The target is a VapC family toxin from Planctomycetota, part of a type II toxin-antitoxin system, and the binder is a helical miniprotein of 66 residues.

Target sequence: MFLLDTDHLGILQDRVQPECQRLLARITRFPATAFYVSIVSFHEQIMGWNAYLNRARAITGVVSAYQMFQDILSDFVAMQVLPFDDAAGNQFETLRRQRVRVGTMDLRIASIALVHNFTVLTRNLVDFARVPGLAAEDWARS

Starting binder: MELIVRFYRGRFKPAAAQLEARGMSEKVRELTRVFEEIEASAKDAQEANEKFHDFMKAIRELLASQ

Predicted structure:
């Protein structure tokens, strides 16, 4: 089972080439039910478009930002979304006590993946490699 | 293929609902048939991704024009 990090999800959503082609080639070897996203990635994408919204100077920018919120909502409704629940919270606190030096959002994603024993799909292999017991792979590279 | 179809069905469903709300039920039936034809005829995930993207772009343009 695989958990898409925010960057891999973004590659699919935005069709970032050539990365999207490479990612699709690997994804299609598995059933759709093998792939998950987390509520943390939803949070990250909303934060990004909220920052865009706050900087909009014209109404067309406001309209675009709300369209992106709606698209993000639709995309996550269509996917298998893992929560950041009590088990993930406990895992996160354990990793913090171990002084795992990664960004807070990545550590939350890693905690969810560890609870479920999922492999994280990410462009950020260096940071996720710092998480003890976590499997991580980059499916967007050649 | 299945993940790409699931993703685009998720985007199509709310767009179809908006067209239904505008009284365009016959257009929705036509578009649903086109969606199914793309799903059935695409030779690989890359072709499906391209065809569904173009399909959704046309629908977004239709919604914006009315």
């Amino acid at each position: 089972m695989f958990l898409l990090d925010t960057d891999h999800l973004g590659i699919l959503q935005d069709r970032v080439q050539p990365e999207c082609q490479r990612l699709l080639a690997r994804i299609t070897r598995f059933p759709a039910t093998a792939f998950y996203v987390s509520i943390v990635s939803f949070h990250e994408q909303i934060m990004g478009w909220n920052a865009y919204l706050n900087r909009a100077r014209a109404i067309t920018g406001v309209v675009s930002a709300y369209q992106m919120f709606q698209d993000i909502l639709s995309d996550f409704v269509a996917m298998q979304v893992l929560p950041f629940d009590d088990a993930a919270g406990n895992q996160f606190e354990t990793l913090r006590r171990q002084r795992v030096r990664v960004g807070t959002m990545d550590l939350r994603i890693a905690s969810i993946a560890l609870v479920h024993n999922f492999t994280v799909l990410t462009r950020n292999l260096v940071d996720f490699a710092r998480v003890p017991g976590l499997a991580a792979e980059d499916w967007a590279r050649s | 293929m299945e993940l790409i179809v699931r993703f685009y069905r998720g985007r199509f469903k709310p767009a179809a609902a908006q067209l239904e709300a505008r009284g365009m039920s016959e257009k929705v039936r036509e578009l649903t048939r086109v969606f199914e034809e793309i799903e059935a005829s695409a030779k690989d995930a890359q072709e499906a991704n391209e065809k569904f993207h173009d399909f959704m772009k046309a629908i977004r343009e239709l919604l914006a024009s009315q």

The site is mostly helical, with nonpolar target residues such as L24, I27 and F35 alongside the charged R15, D71 and D75. The binder meets it with helices 1 and 3. All structures and binding outcomes here are computed predictions, with nothing measured. Each variant carries one swap and is compared with the parent, the best design up to that point.

Binder M1 sits in a loop at the start of the chain and grazes target T28. Is predicted binding tighter, looser or the same with M1->K? Much looser. No reliable binding pose emerges. A positive charge may be unfavorable at the start of a helix, but the faint original contact does not explain so large a loss.

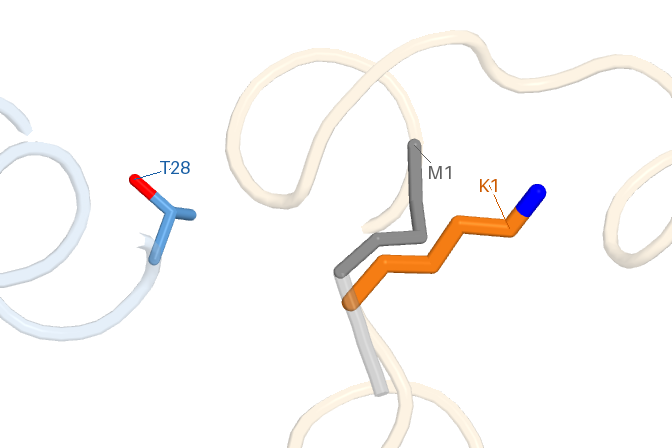
M1->K near target T28, with the old side chain in gray, the new one in orange and target residues in blue. In every panel, a dashed line is a polar contact in that particular model; the discussion ignores those that don't recur across predictions.

Binder G10, in helix 1, lightly brushes target S74 and A78. Is modelled binding gained or reduced with G10->I? Greatly reduced, and the binder's placement becomes uncertain. Isoleucine branches right next to the backbone, and that stiff, nonpolar bulk may fit poorly here.

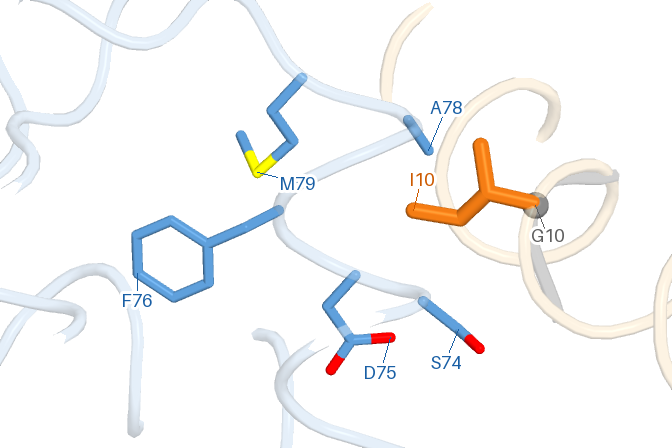
G10->I laid onto the parent's pose, near target S74, D75, A78 and M79.

Binder E2, in the first turn of helix 1, rests against target A32. Does E2->A make the predicted association less stable? Yes, far less stable, with no dependable pose. Alanine gives up both reach and negative charge, and either could matter.

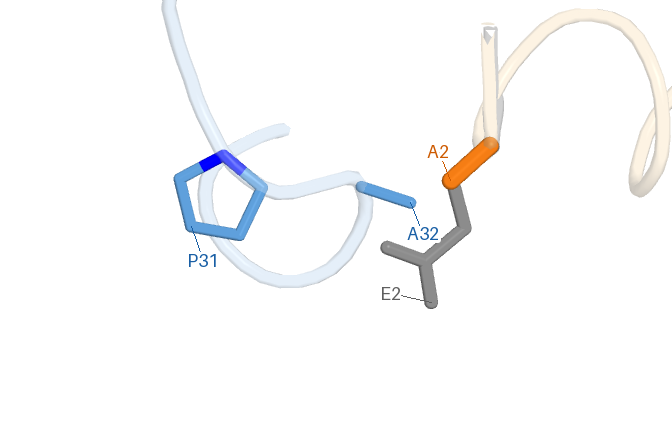
E2->A superimposed on the parent's pose, beside target P31 and A32.

Binder A64, near the end of helix 3, has no lasting contact with the target. Is A64->S harmful or helpful to the modelled complex? Neither; it is roughly neutral, and the parent stays. Serine also makes no consistent contact, so its hydroxyl probably has little to influence.

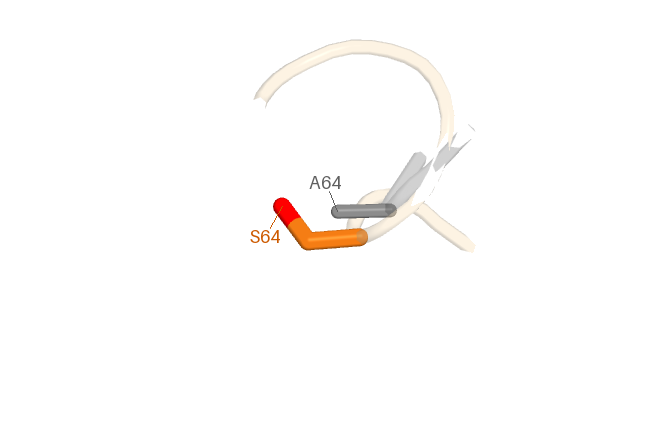
A64->S, with no target residue close enough to draw.

Back at binder E2, which leans on target A32, does E2->K predict tighter, looser or unchanged binding? Much looser, and the model cannot place the binder with confidence. A long side chain is evidently not enough. Since alanine also fails, the negative charge may be what counts, perhaps by stabilizing the start of the helix.

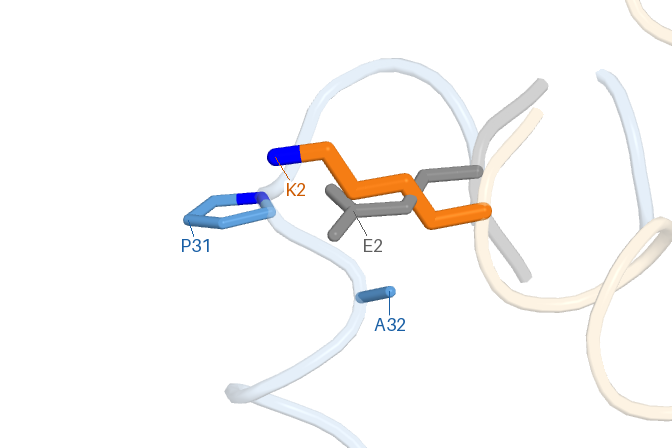
E2->K beside target P31 and A32.

Binder P14, in helix 1, only just reaches target S74. Is binding expected to be gained or reduced with P14->R? Reduced, and the pose is unreliable. Arginine may be too large for this spot, though no trustworthy contacts are available to confirm that.

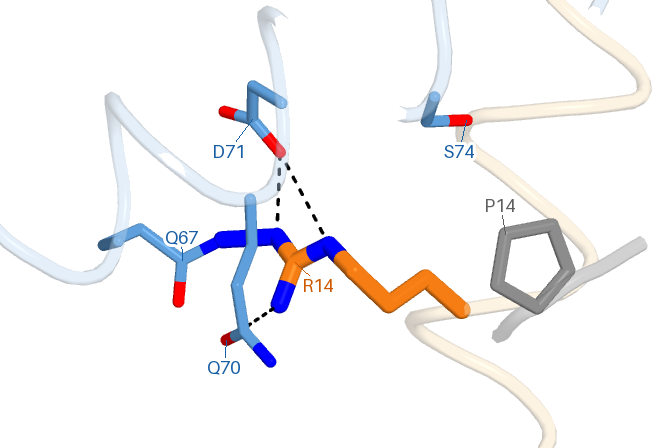
P14->R near target Q67, Q70, D71 and S74.

Binder N49, in helix 3, lies against target R15 and L24. Does N49->D make the computed association less stable? No, it becomes more stable, and this variant is the new parent. Aspartate keeps both contacts and adds a salt bridge to target R15. It is nearly the same shape as asparagine, so the gain most likely comes from pairing opposite charges without disturbing the fit.

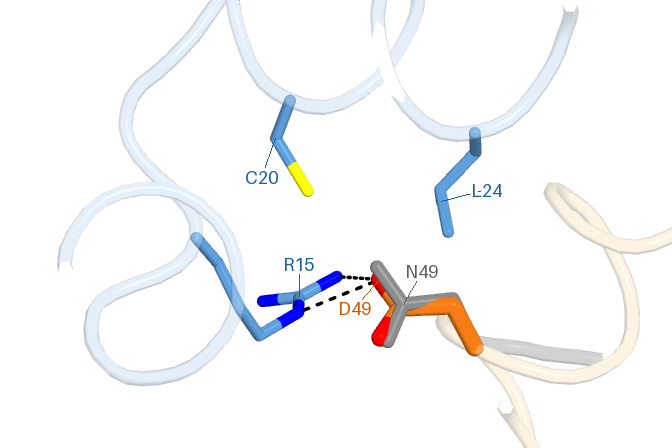
N49->D with target R15, C20 and L24.

Binder F7, in helix 1, presses against target Q13 and D75. Is F7->M harmful or helpful to the predicted complex? Helpful, so M7 joins D49 in the parent. Methionine now packs against target L12. Its flexible chain can probably reach this nonpolar partner more easily than a rigid ring lying between polar residues.

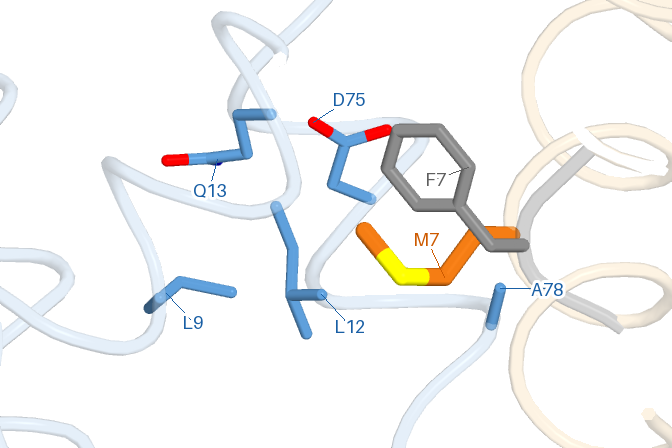
F7->M among target L9, L12, Q13, D75 and A78.

Binder L3, in helix 1, nestles against target I27 and F35. What is the verdict on L3->M: tighter, looser or the same in the model? Looser. Methionine keeps both partners, but three other contacts disappear: binder R6 with target A32, binder M7 with target L12, and binder R11 with target D71. The changed shape may shift how the whole helix sits.

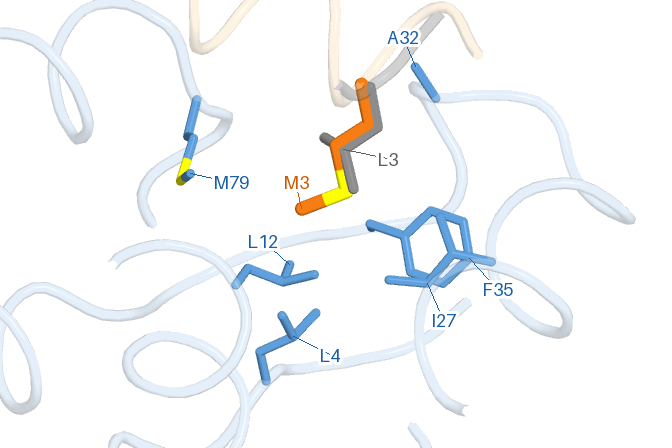
L3->M with target L12, I27, F35 and M79.

Is predicted binding gained or reduced when the same leucine, against target I27 and F35, undergoes L3->I? Reduced. Isoleucine holds on to target F35 but loses I27, and the same three contacts of binder R6, M7 and R11 vanish. The two residues are isomers, which suggests that the position of the branch matters.

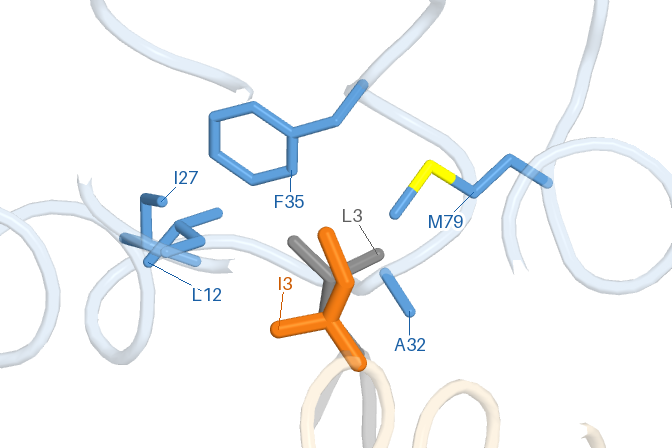
L3->I with target L12, I27, F35 and M79.

Does L3->Y, again at the binder's contact with target I27 and F35, make the modelled association less stable? Yes, much less, and no convincing pose remains. A broad ring with a polar tip is probably too much for a space that suits leucine.

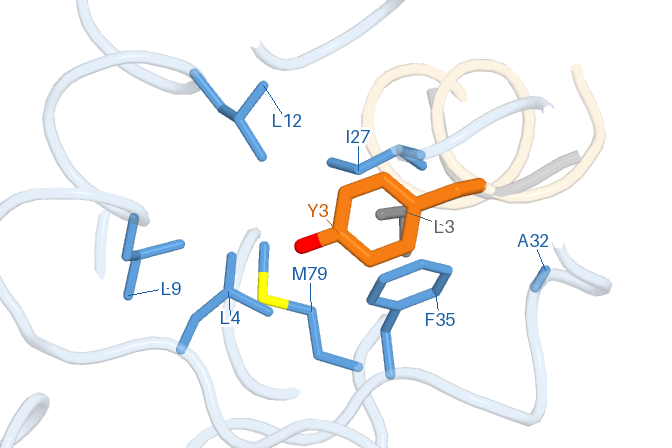
L3->Y among target L12, I27, F35 and M79.

In this parent, binder P14 skims target Q70 and S74. Is P14->F expected to harm or help the complex? To harm it. The ring packs on target L73 and S74, while binder M7 gains contact with target Q13 and binder R11 hydrogen-bonds to that residue's backbone. However, binder R6 leaves target A32 and binder R11 leaves target D71. As with arginine, bulk may be the trouble, here seemingly nudging the helix into a poorer position.

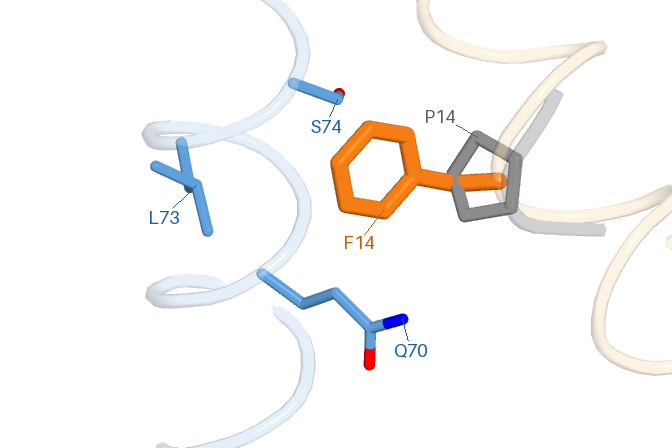
P14->F beside target Q70, L73 and S74.

Binder D49 forms a salt bridge with target R15 and also touches L24. Does D49->Y give tighter, looser or the same predicted binding? Much looser. Tyrosine hydrogen-bonds to the backbone of target L12 and R15 and packs on R15 and C20, while binder E50 takes over the salt bridge. Meanwhile binder L3 loses target F35, binder R6 loses target A32, and binder Q46 loses its hydrogen bond to target Q21. Making room for the ring apparently costs more than its new bonds return.

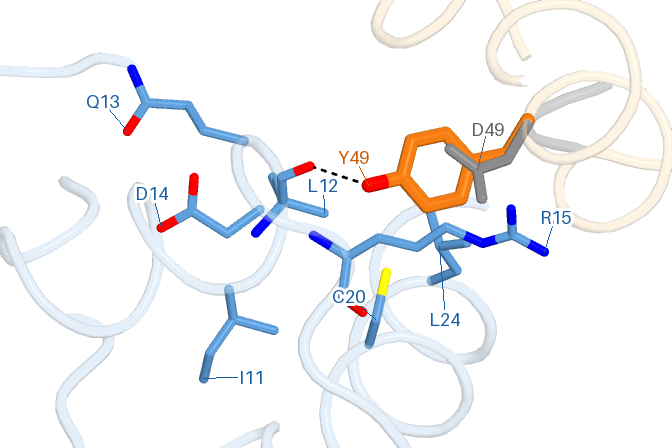
D49->Y near target L12, R15, C20 and L24.

Binder A45, in helix 3, sits against target L24. Is computed binding gained or reduced with A45->K? Sharply reduced, leaving the pose in doubt. A long, charged chain is probably a poor substitute for a methyl group tucked against leucine.

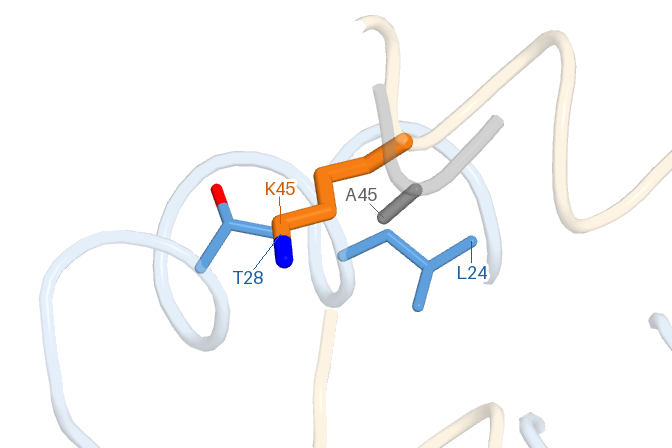
A45->K beside target L24 and T28.

Binder Q46, in helix 3, touches target Q21 and hydrogen-bonds to it. Does Q46->H make the predicted association less stable? No, stability is about the same, and the parent keeps glutamine. Histidine makes only glancing contact with target Q21, so the hydrogen bond seems to contribute little.

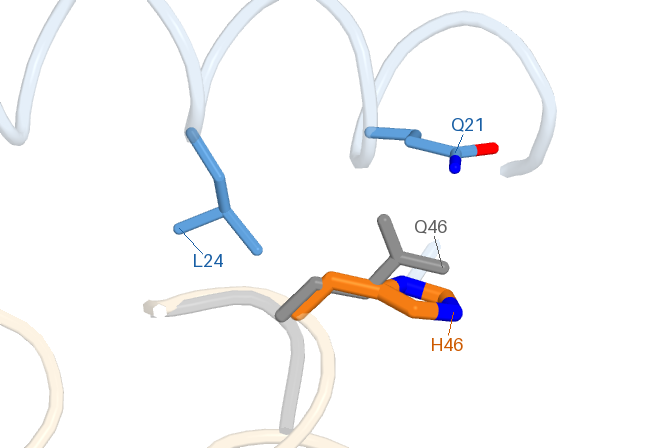
Q46->H with target Q21 and L24.

Binder L3 still rests on target I27 and F35. Is L3->K harmful or helpful to the modelled complex? Very harmful, with no well-defined pose. Burying a charge among nonpolar side chains would mean stripping away its water with no partner to compensate, which is the likely cost.

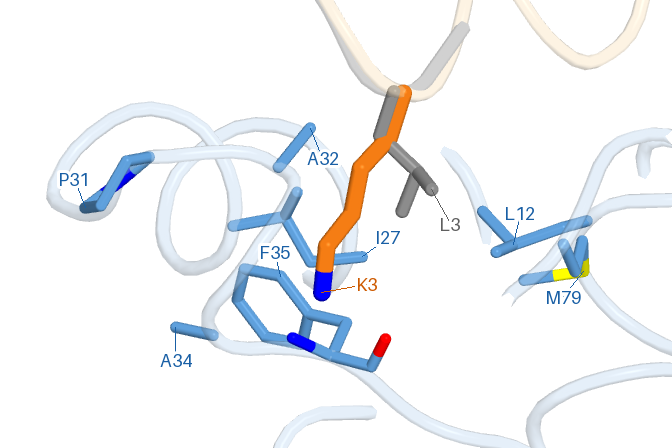
L3->K placed on the parent's pose, near target L12, I27, F35 and M79.

Binder P14 lies at the fringe of target Q70 and S74. Is predicted binding tighter, looser or the same with P14->D? About the same, so proline stays. Aspartate touches and hydrogen-bonds to target Q70. Binder M7 gains target M79, and the backbones of binder M1 and G10 hydrogen-bond to target T28 and S74, respectively. The contacts do not explain why these additions bring no gain, but a compact residue seems better tolerated here than arginine or phenylalanine.

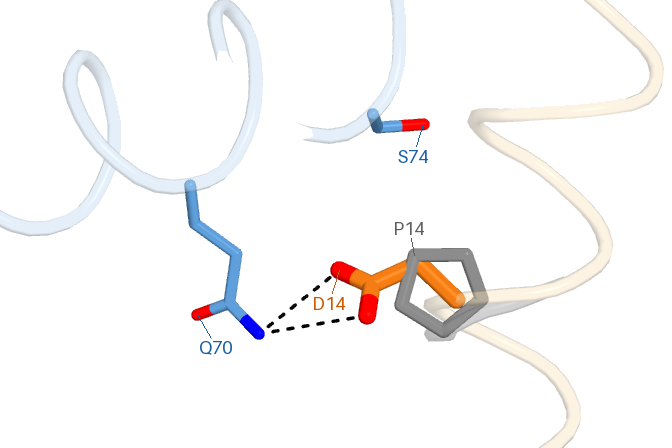
P14->D beside target Q70 and S74.

Binder G10 makes only faint contact with target S74 and A78. Is modelled binding gained or reduced with G10->E? Gained, and the swap is carried forward. Glutamate packs along target S74, V77 and A78, and its backbone hydrogen-bonds to S74. Binder L3 picks up target M79 and binder M7 picks up target D75, while binder R6 lets go of target A32. Unlike isoleucine, glutamate is unbranched near the backbone, which may let it lie along the surface with its charge in water. It also favors a helix more than glycine does.

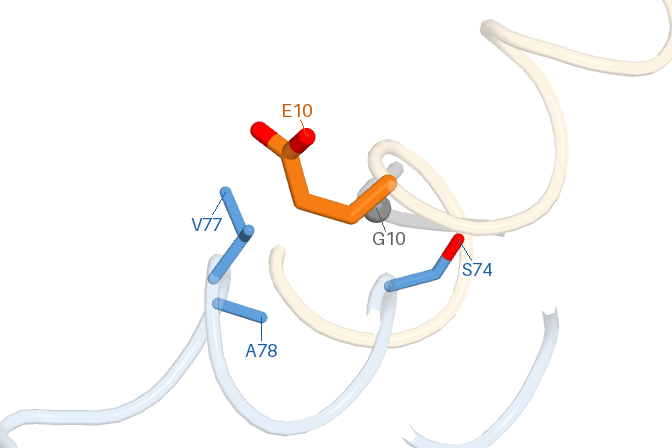
G10->E with target S74, V77 and A78.

Binder R6, in helix 1, now just brushes target A32 and A78. Does R6->N make the predicted association less stable? No, it is about as stable, and the parent is retained. Asparagine keeps only a light touch on target A78, suggesting that arginine's length and charge do little for this interface.

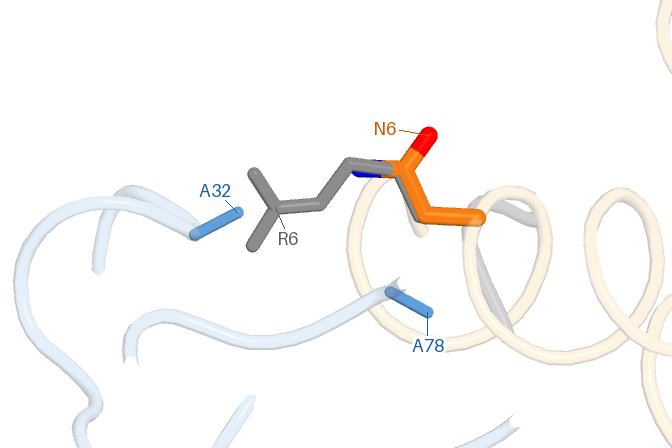
R6->N near target A32 and A78.

The best design overall carries F7->M/G10->E/N49->D. It is predicted to bind far better than the starting design, and its interface is modelled with confidence.

Final binder: MELIVRMYRERFKPAAAQLEARGMSEKVRELTRVFEEIEASAKDAQEADEKFHDFMKAIRELLASQ

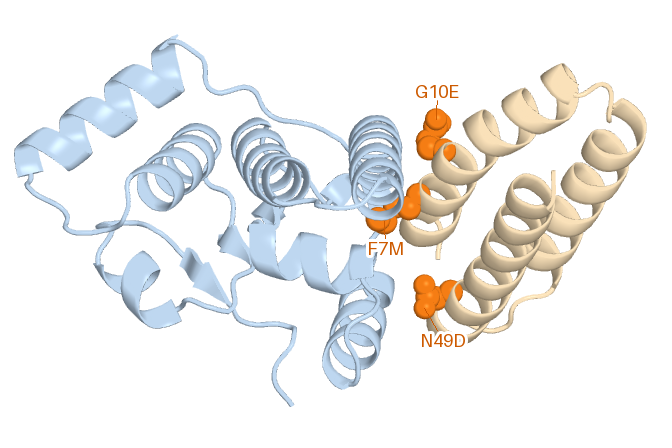
The final complex, with the target in pale blue, the binder in pale orange and the side chains that differ from the start as orange spheres.

For this target, the predictions favor closely fitting nonpolar residues flanked by matched charges. On binder helix 1, they prefer leucine at position 3, which ends up against target I27 and M79, and flexible methionine at 7, against target D75 and M79. Glutamate is favored at 2, by target A32, and at 10, along target S74, V77 and A78. On helix 3, they favor aspartate at 49 to pair with target R15, and a small alanine at 45 beside target L24.

The final model also has binder I4 on target L24, a hydrogen bond from binder H53 to target R15, and salt bridges from binder R11 and R60 to target D75 and D71, respectively, though no swap tests these. Binder positions 6, 46 and 64 each tolerate the one swap tried.

The predictions disfavor lysine at binder positions 1, 2, 3 and 45, alanine at 2, isoleucine at 10, large side chains at 14 and tyrosine at 49. At position 3, even close relatives of leucine lose ground. Extra contacts alone are a poor guide, since a swap that adds them in one place can disturb the fit elsewhere.